Substitutions in a nanobody against a PIN domain nuclease

The target is a bacterial toxin-antitoxin PIN domain nuclease: MKLLLDTHALLWWLDGDERLPEPCRELIGGEGNIVLVSAASAWEITTKARLGKLPGAVAVAADFRKCLATQDFTPLAISLDHAVRAGNLPGPHRDPFDRMLIAQSQAEGVPLISNETLFDQYGIRRVW

The starting nanobody, numbered sequentially along its chain: EVQLVESGGGLVQPGGSLTLSCAASGFTFDFYIAAWYRQAPGKKRELVAGIKIISGDEYMDSVKGRFTISRDNAKNSVYLQMNSLRAEDTAVYYCATGRGGAGRSVFQNMRLWGQGTLVTVSS

Predicted complex (target, then binder):
Amino acid sequence: MKLLLDTHALLWWLDGDERLPEPCRELIGGEGNIVLVSAASAWEITTKARLGKLPGAVAVAADFRKCLATQDFTPLAISLDHAVRAGNLPGPHRDPFDRMLIAQSQAEGVPLISNETLFDQYGIRRVW
Amino acid sequence: EVQLVESGGGLVQPGGSLTLSCAASGFTFDFYIAAWYRQAPGKKRELVAGIKIISGDEYMDSVKGRFTISRDNAKNSVYLQMNSLRAEDTAVYYCATGRGGAGRSVFQNMRLWGQGTLVTVSS
Repeated sequence: MKLLLDTHALLWWLDGDERLPEPCRELIGGEGNIVLVSAASAWEITTKARLGKLPGAVAVAADFRKCLATQDFTPLAISLDHAVRAGNLPGPHRDPFDRMLIAQSQAEGVPLISNETLFDQYGIRRVW
Repeated sequence: EVQLVESGGGLVQPGGSLTLSCAASGFTFDFYIAAWYRQAPGKKRELVAGIKIISGDEYMDSVKGRFTISRDNAKNSVYLQMNSLRAEDTAVYYCATGRGGAGRSVFQNMRLWGQGTLVTVSS
């Protein structure tokens, strides 16, 4: 199956952090699954690393494409349709990176691996 | 063609030092987890030291302060500096690598193993 990681799920996977639940780790590591990582997550990680908010991720930020390739993850580009959807999402959720992930989950019809329960109001399949 | 090759093992006196090297070929170590394991005769293979993708290093309790794991991506290699060696450190040492974390230990997902290098600590 195809699945989309939110940014924290990606970071917790890379580091083996137990905040990523075992069922999610089995999905992400499972053979036959296509794990998508959004360009929005690349943008968020590189931004936070530049601002000093993710000091341990500086190497990941410096070569994000190689990191994804090593992990057998598929990059998901942001399309015009994704951007229009993200801008038009209802409600007060303000984080543009989160809005993009929601919009891409909707447009691509893929479940989103995320612990953020507020995303449930957008009619996506959230897995946690 | 994808492989890990360990080197640097040998005979050393108690209190001595060795540096083990693990060279990758056919792939690059960047963004893999890496670890050293050891197996003494009649014992199970055990994790000695590991290096994660984002966070720092992990060590088994008995080697903390004596062993240091490091990575040199330019040389595509991982090292284990072993100081203050003891007789109980005698074992075949294996290098291993894998993707990021699944399971309760980041090191459960080791996908590629070297052939091992023997370290003997004896007077």

All structures and outcomes here are computed rather than measured, so every statement about binding is a prediction.

What happens when the starting nanobody, our first template, takes F to L at position 31, I to L at position 54 and S to G at position 55? F31 lies against the target's A59, V60, D63, K66, C67 and T70, I54 touches target L14, D15 and G56, and S55 hydrogen-bonds to D15.

Prediction: Modelled affinity falls, and the template stays. L31 loses target D63, T70 and a backbone hydrogen bond to Q71, while G55 releases D15. These losses probably outweigh L54's new reach to target L11 and A57.

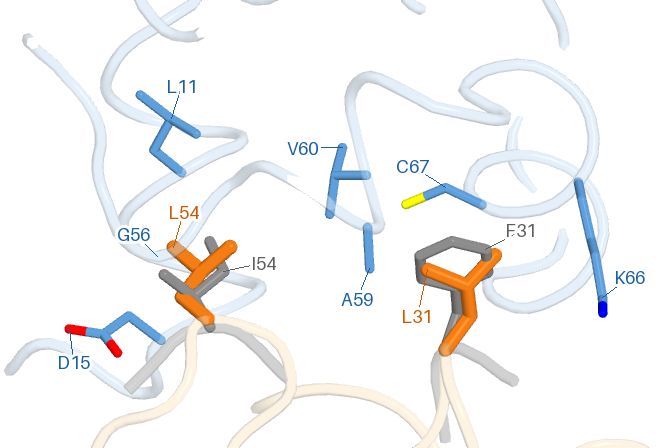
Substitutions to L at positions 31 and 54 near target K66 and D15, with old side chains gray, new ones orange and target residues blue. Each close-up shows one of several predicted models, with close polar atoms joined by dashes; the text counts only contacts that most of the models share.

What about Y to H at position 32, S to R at position 55 and R to T at position 104? Y32 touches target T70, S55 bonds to D15, and R104 grazes E18, E22 and R25.

Prediction: Computed affinity holds about level, and the candidate is set aside. H32 keeps the T70 contact. R55 rests against target D15 without the hydrogen bonds, and nearby target R19 may offset any charge attraction.

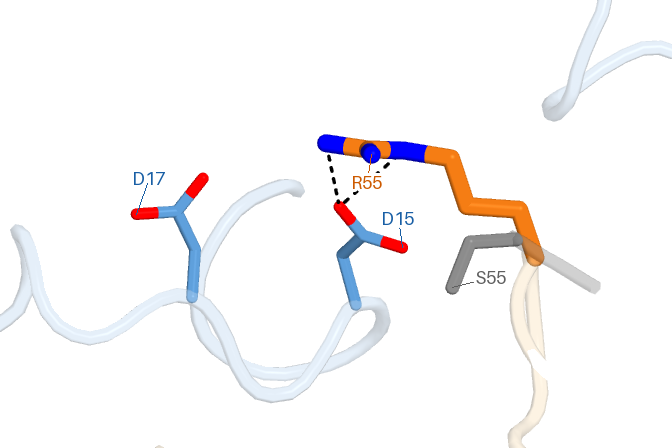
S to R at position 55, beside target D15 and D17.

How does a candidate fare with K to T at position 52 and G to M at position 100? K52 only brushes target D15, and the G100 backbone bonds to target Q71.

Prediction: Expected affinity rises, making this the template. T52 bonds to the target's D15 backbone, and neighboring binder residues gain backbone hydrogen bonds to L14 and D15. M100 settles against target W13, although positions 99 and 100 lose Q71. Both closer loop pairing and nonpolar burial may contribute.

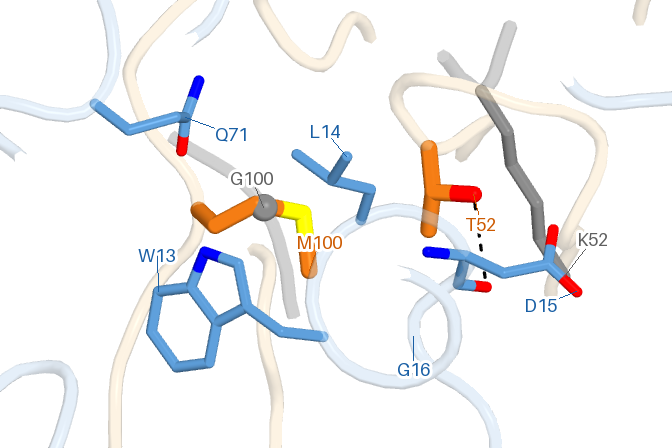
G to M at position 100 and K to T at position 52, with target W13 and D15.

What follows from D to A at position 30, I to L at position 54 and A to P at position 102? D30 forms a salt bridge with target K66, I54 touches target L14, D15, G56 and V60, and A102 meets G29.

Prediction: Modelled affinity rises, and all three substitutions carry forward. L54 reaches target L11 and A57, while P102 stays against G29 and may stiffen its loop. The lost salt bridge seems dispensable, but no single substitution can take the credit.

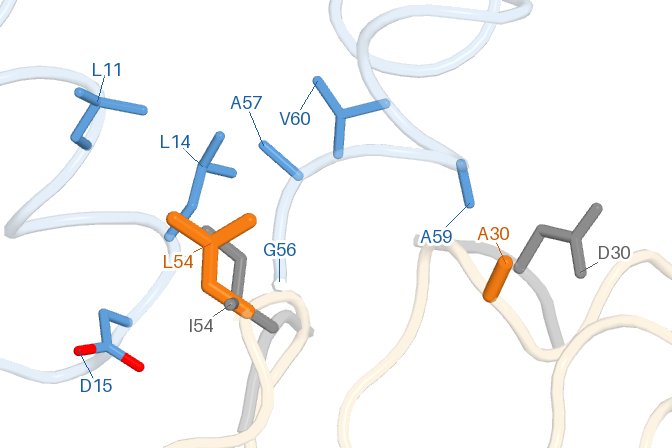
I to L at position 54 and D to A at position 30, near target L11, L14 and A59.

What do Y to P at position 32 and G to D at position 56 do? Y32 touches target T70, and the binder's G56 backbone bonds to target D15.

Prediction: Computed affinity falls sharply, with no reliable binding arrangement to inspect. Proline might distort its loop, and aspartate might repel target D15.

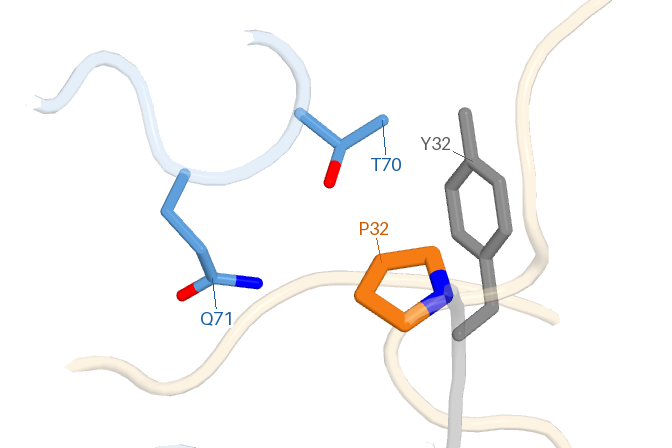
Y to P at position 32, with target T70 and Q71.

What is the effect of A to I at position 30 with L to Y at position 54? A30 grazes target A59, while L54 nestles among L11, L14, D15 and A57.

Prediction: There is a large fall in expected affinity. I30 makes fuller contact with A59, but Y54 loses target L11 and the backbone bond to L14. The ring may fit this site poorly.

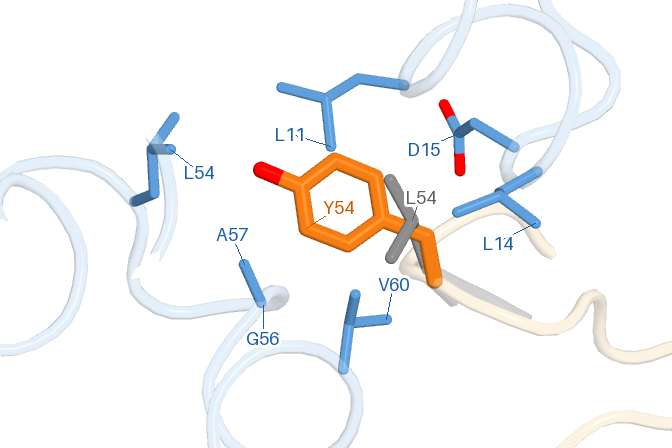
L to Y at position 54, among target L11, L14 and D15.

How about F to L at position 31 with M to L at position 100? F31 spans the target surface from A59 to T70, and M100 touches target W13 and L14.

Prediction: Modelled affinity falls. L100 keeps methionine's partners, whereas L31 retains only K66 and C67. Losing the broad aromatic ring is the likelier cause, though it is not tested alone.

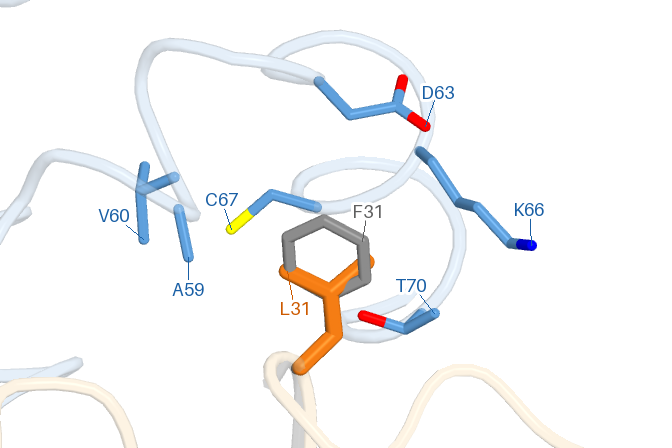
F to L at position 31, facing target A59, K66, C67 and T70.

What comes of L to E at position 54 and M to Y at position 100? L54 sits by target L11 and L14, and M100 by W13 and L14.

Prediction: Expected affinity falls steeply, and the nanobody cannot be placed with confidence. Burying a charge among leucines would be costly, and tyrosine's bulk may add strain.

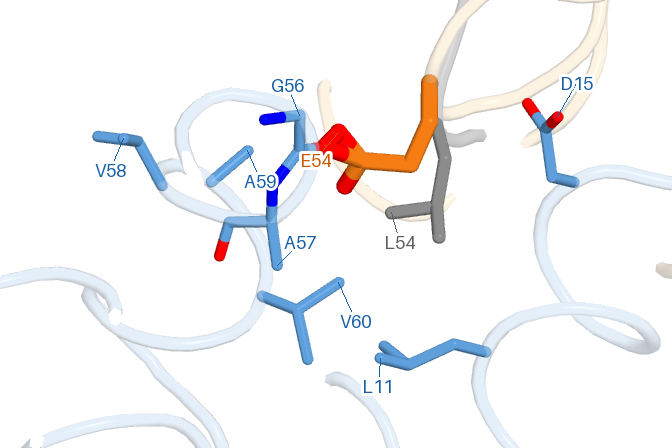
L to E at position 54, near target L11, D15 and V60.

What if the candidate carries L to S at position 54 and R to Q at position 99? L54 contacts target L11, L14, D15 and A57, while R99 bonds to the target's T70 backbone and pairs with D72.

Prediction: Computed affinity falls far below the template's. S54 makes hydrogen bonds but gives up leucine's nonpolar contacts, and Q99 keeps T70 but loses the salt bridge. Either loss could matter.

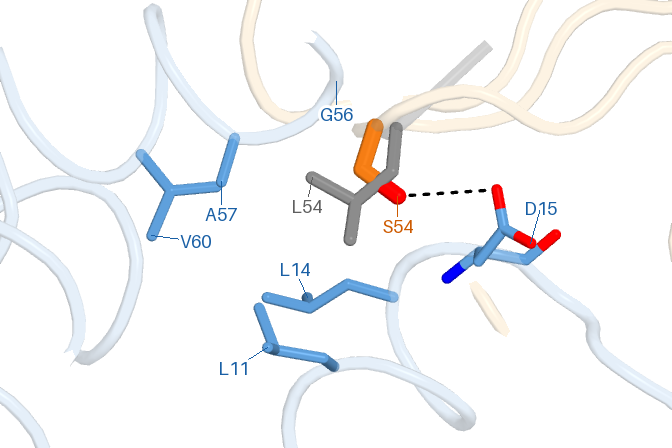
L to S at position 54, beside target L11, L14 and A57.

Where do G to Y at position 56 and R to F at position 99 lead? Binder G56 bonds to target D15, and R99 engages T70 and D72.

Prediction: A large fall in modelled affinity results. F99 loses both polar interactions and merely skims T70. Y56 keeps its backbone bond, but binder L54 loses its bond to target L14, suggesting a shifted loop.

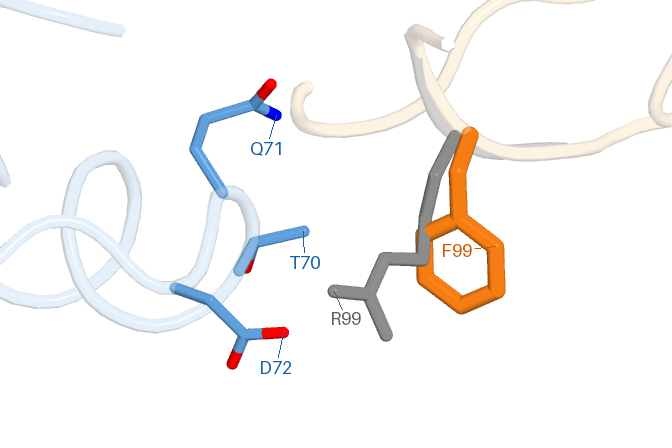
R to F at position 99, with target T70, Q71 and D72.

What changes with P to L at position 102 and R to L at position 104? P102 touches target G29, and R104 forms a salt bridge with E22.

Prediction: Expected affinity is essentially unchanged, so the template stays. L102 adds target W13 and R25, while L104 has no lasting contact. Gain and loss may cancel, or both may be small.

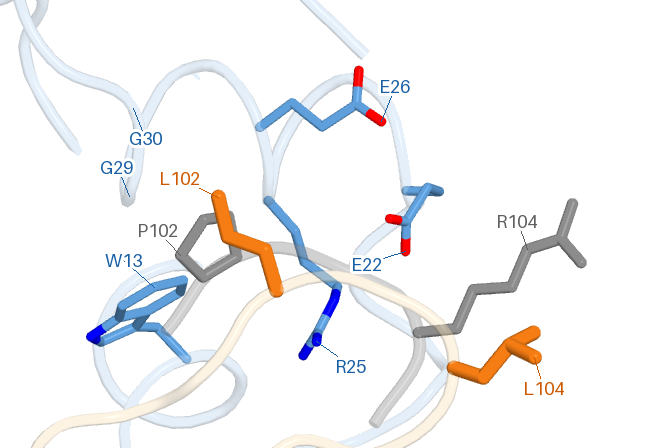
Substitutions to L at positions 102 and 104, near target W13, E22 and G29.

How do L to F at position 54 and G to I at position 56 perform? L54 lies against target L11, L14, D15 and A57, and binder G56 bonds to D15.

Prediction: Computed affinity falls heavily. F54 touches more of the target, but positions 52, 53 and 56 lose backbone-mediated bonds to L14 or D15. Added bulk probably pries the loop away.

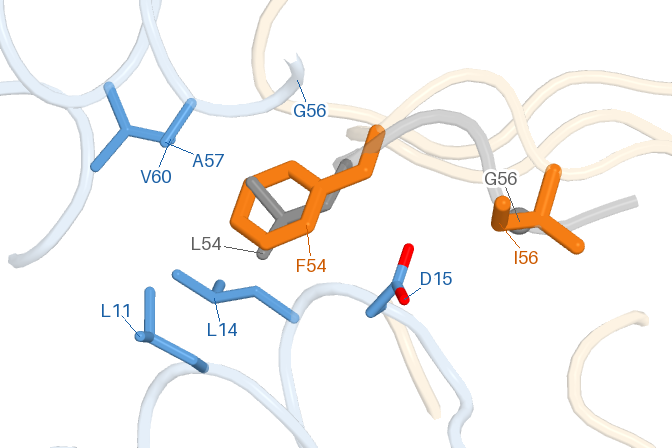
L to F at position 54 and G to I at position 56, around target L14 and D15.

What results from F to K at position 31 and I to L at position 53? F31 covers the target patch around K66 and C67, and I53 touches target L14 and pairs with its backbone.

Prediction: Modelled affinity falls a long way, and no trustworthy complex emerges. Lysine lacks the flat nonpolar face and could repel target K66, though L53 may also contribute.

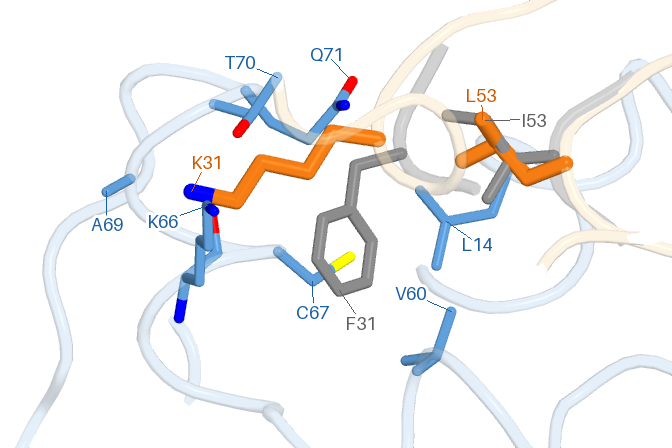
F to K at position 31 and I to L at position 53, overlaid on the template's pose near target L14 and K66.

What happens with G to D at position 103 and V to I at position 106? G103 lightly touches target R25, and V106 grazes G16 and R25.

Prediction: Expected affinity rises, and the candidate becomes the template. I106 and M100 now rest against target G16, and the P102 backbone bonds to R25, although L54 loses its backbone bond to L14. D103 still only brushes R25, so snugger packing or longer-range attraction may explain the gain.

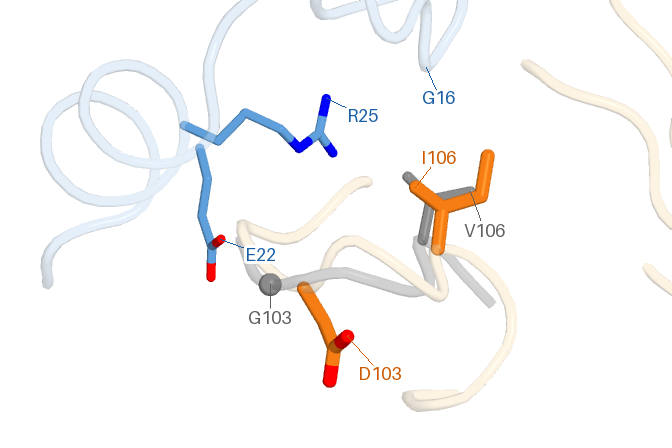
V to I at position 106 and G to D at position 103, with target G16 and R25.

And F to W at position 31, M to Y at position 100 and D to G at position 103? F31 covers the target patch from A59 to T70, M100 touches target W13 and G16, and D103 brushes R25.

Prediction: Computed affinity falls sharply. W31 covers the same patch without the Q71 bond, and Y100 trades target G16 for L14 and Q71. Binder T28 and T52 also lose hydrogen bonds. The larger rings may unsettle the fit, and removing D103 may add to the cost.

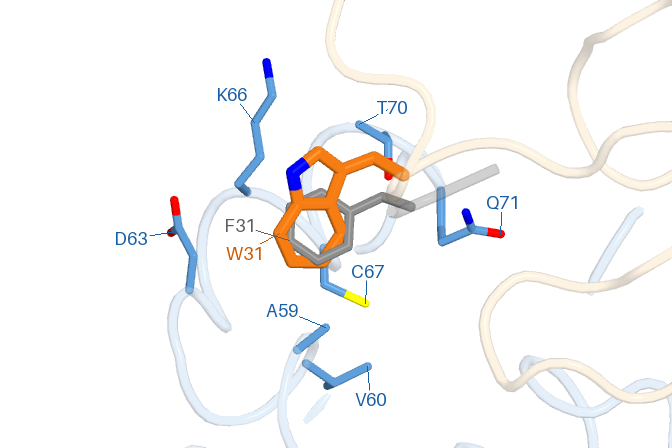
F to W at position 31, against target V60, K66 and Q71.

The best design, with predicted affinity far above the start, is: EVQLVESGGGLVQPGGSLTLSCAASGFTFAFYIAAWYRQAPGKKRELVAGITILSGDEYMDSVKGRFTISRDNAKNSVYLQMNSLRAEDTAVYYCATGRMGPDRSIFQNMRLWGQGTLVTVSS

It carries forward A30, T52, L54, M100, P102, D103 and I106.

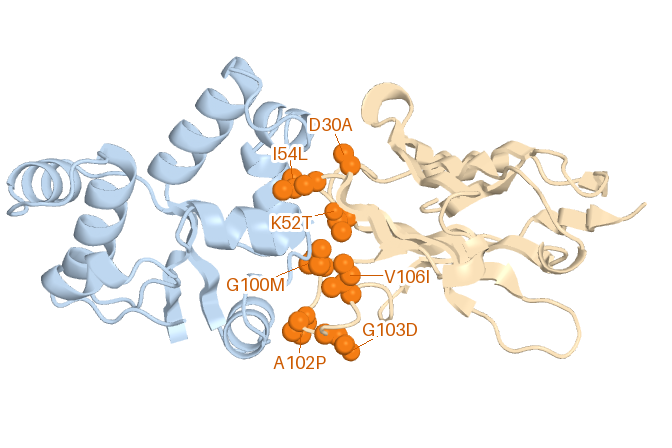
The whole final complex, with the target pale blue, the binder pale orange and substituted side chains as orange spheres.

The predictions favor phenylalanine at binder position 31, lying across the target from A59 to T70. Around target L11, L14 and D15, they favor a compact hydrogen-bonding loop with T52, I53, a medium-sized nonpolar L54 and glycine at 56. Near target W13, G16 and R25, they favor flexible, nonpolar M100 together with I106 and D103, while positions 102 and 104 appear more tolerant.

They disfavor smaller, larger or charged replacements at 31, aromatic or polar residues at 54, side chains at 56, tyrosine at 100, proline at 32 and loss of R99. Because substitutions always come in groups here, each single-position preference remains an inference.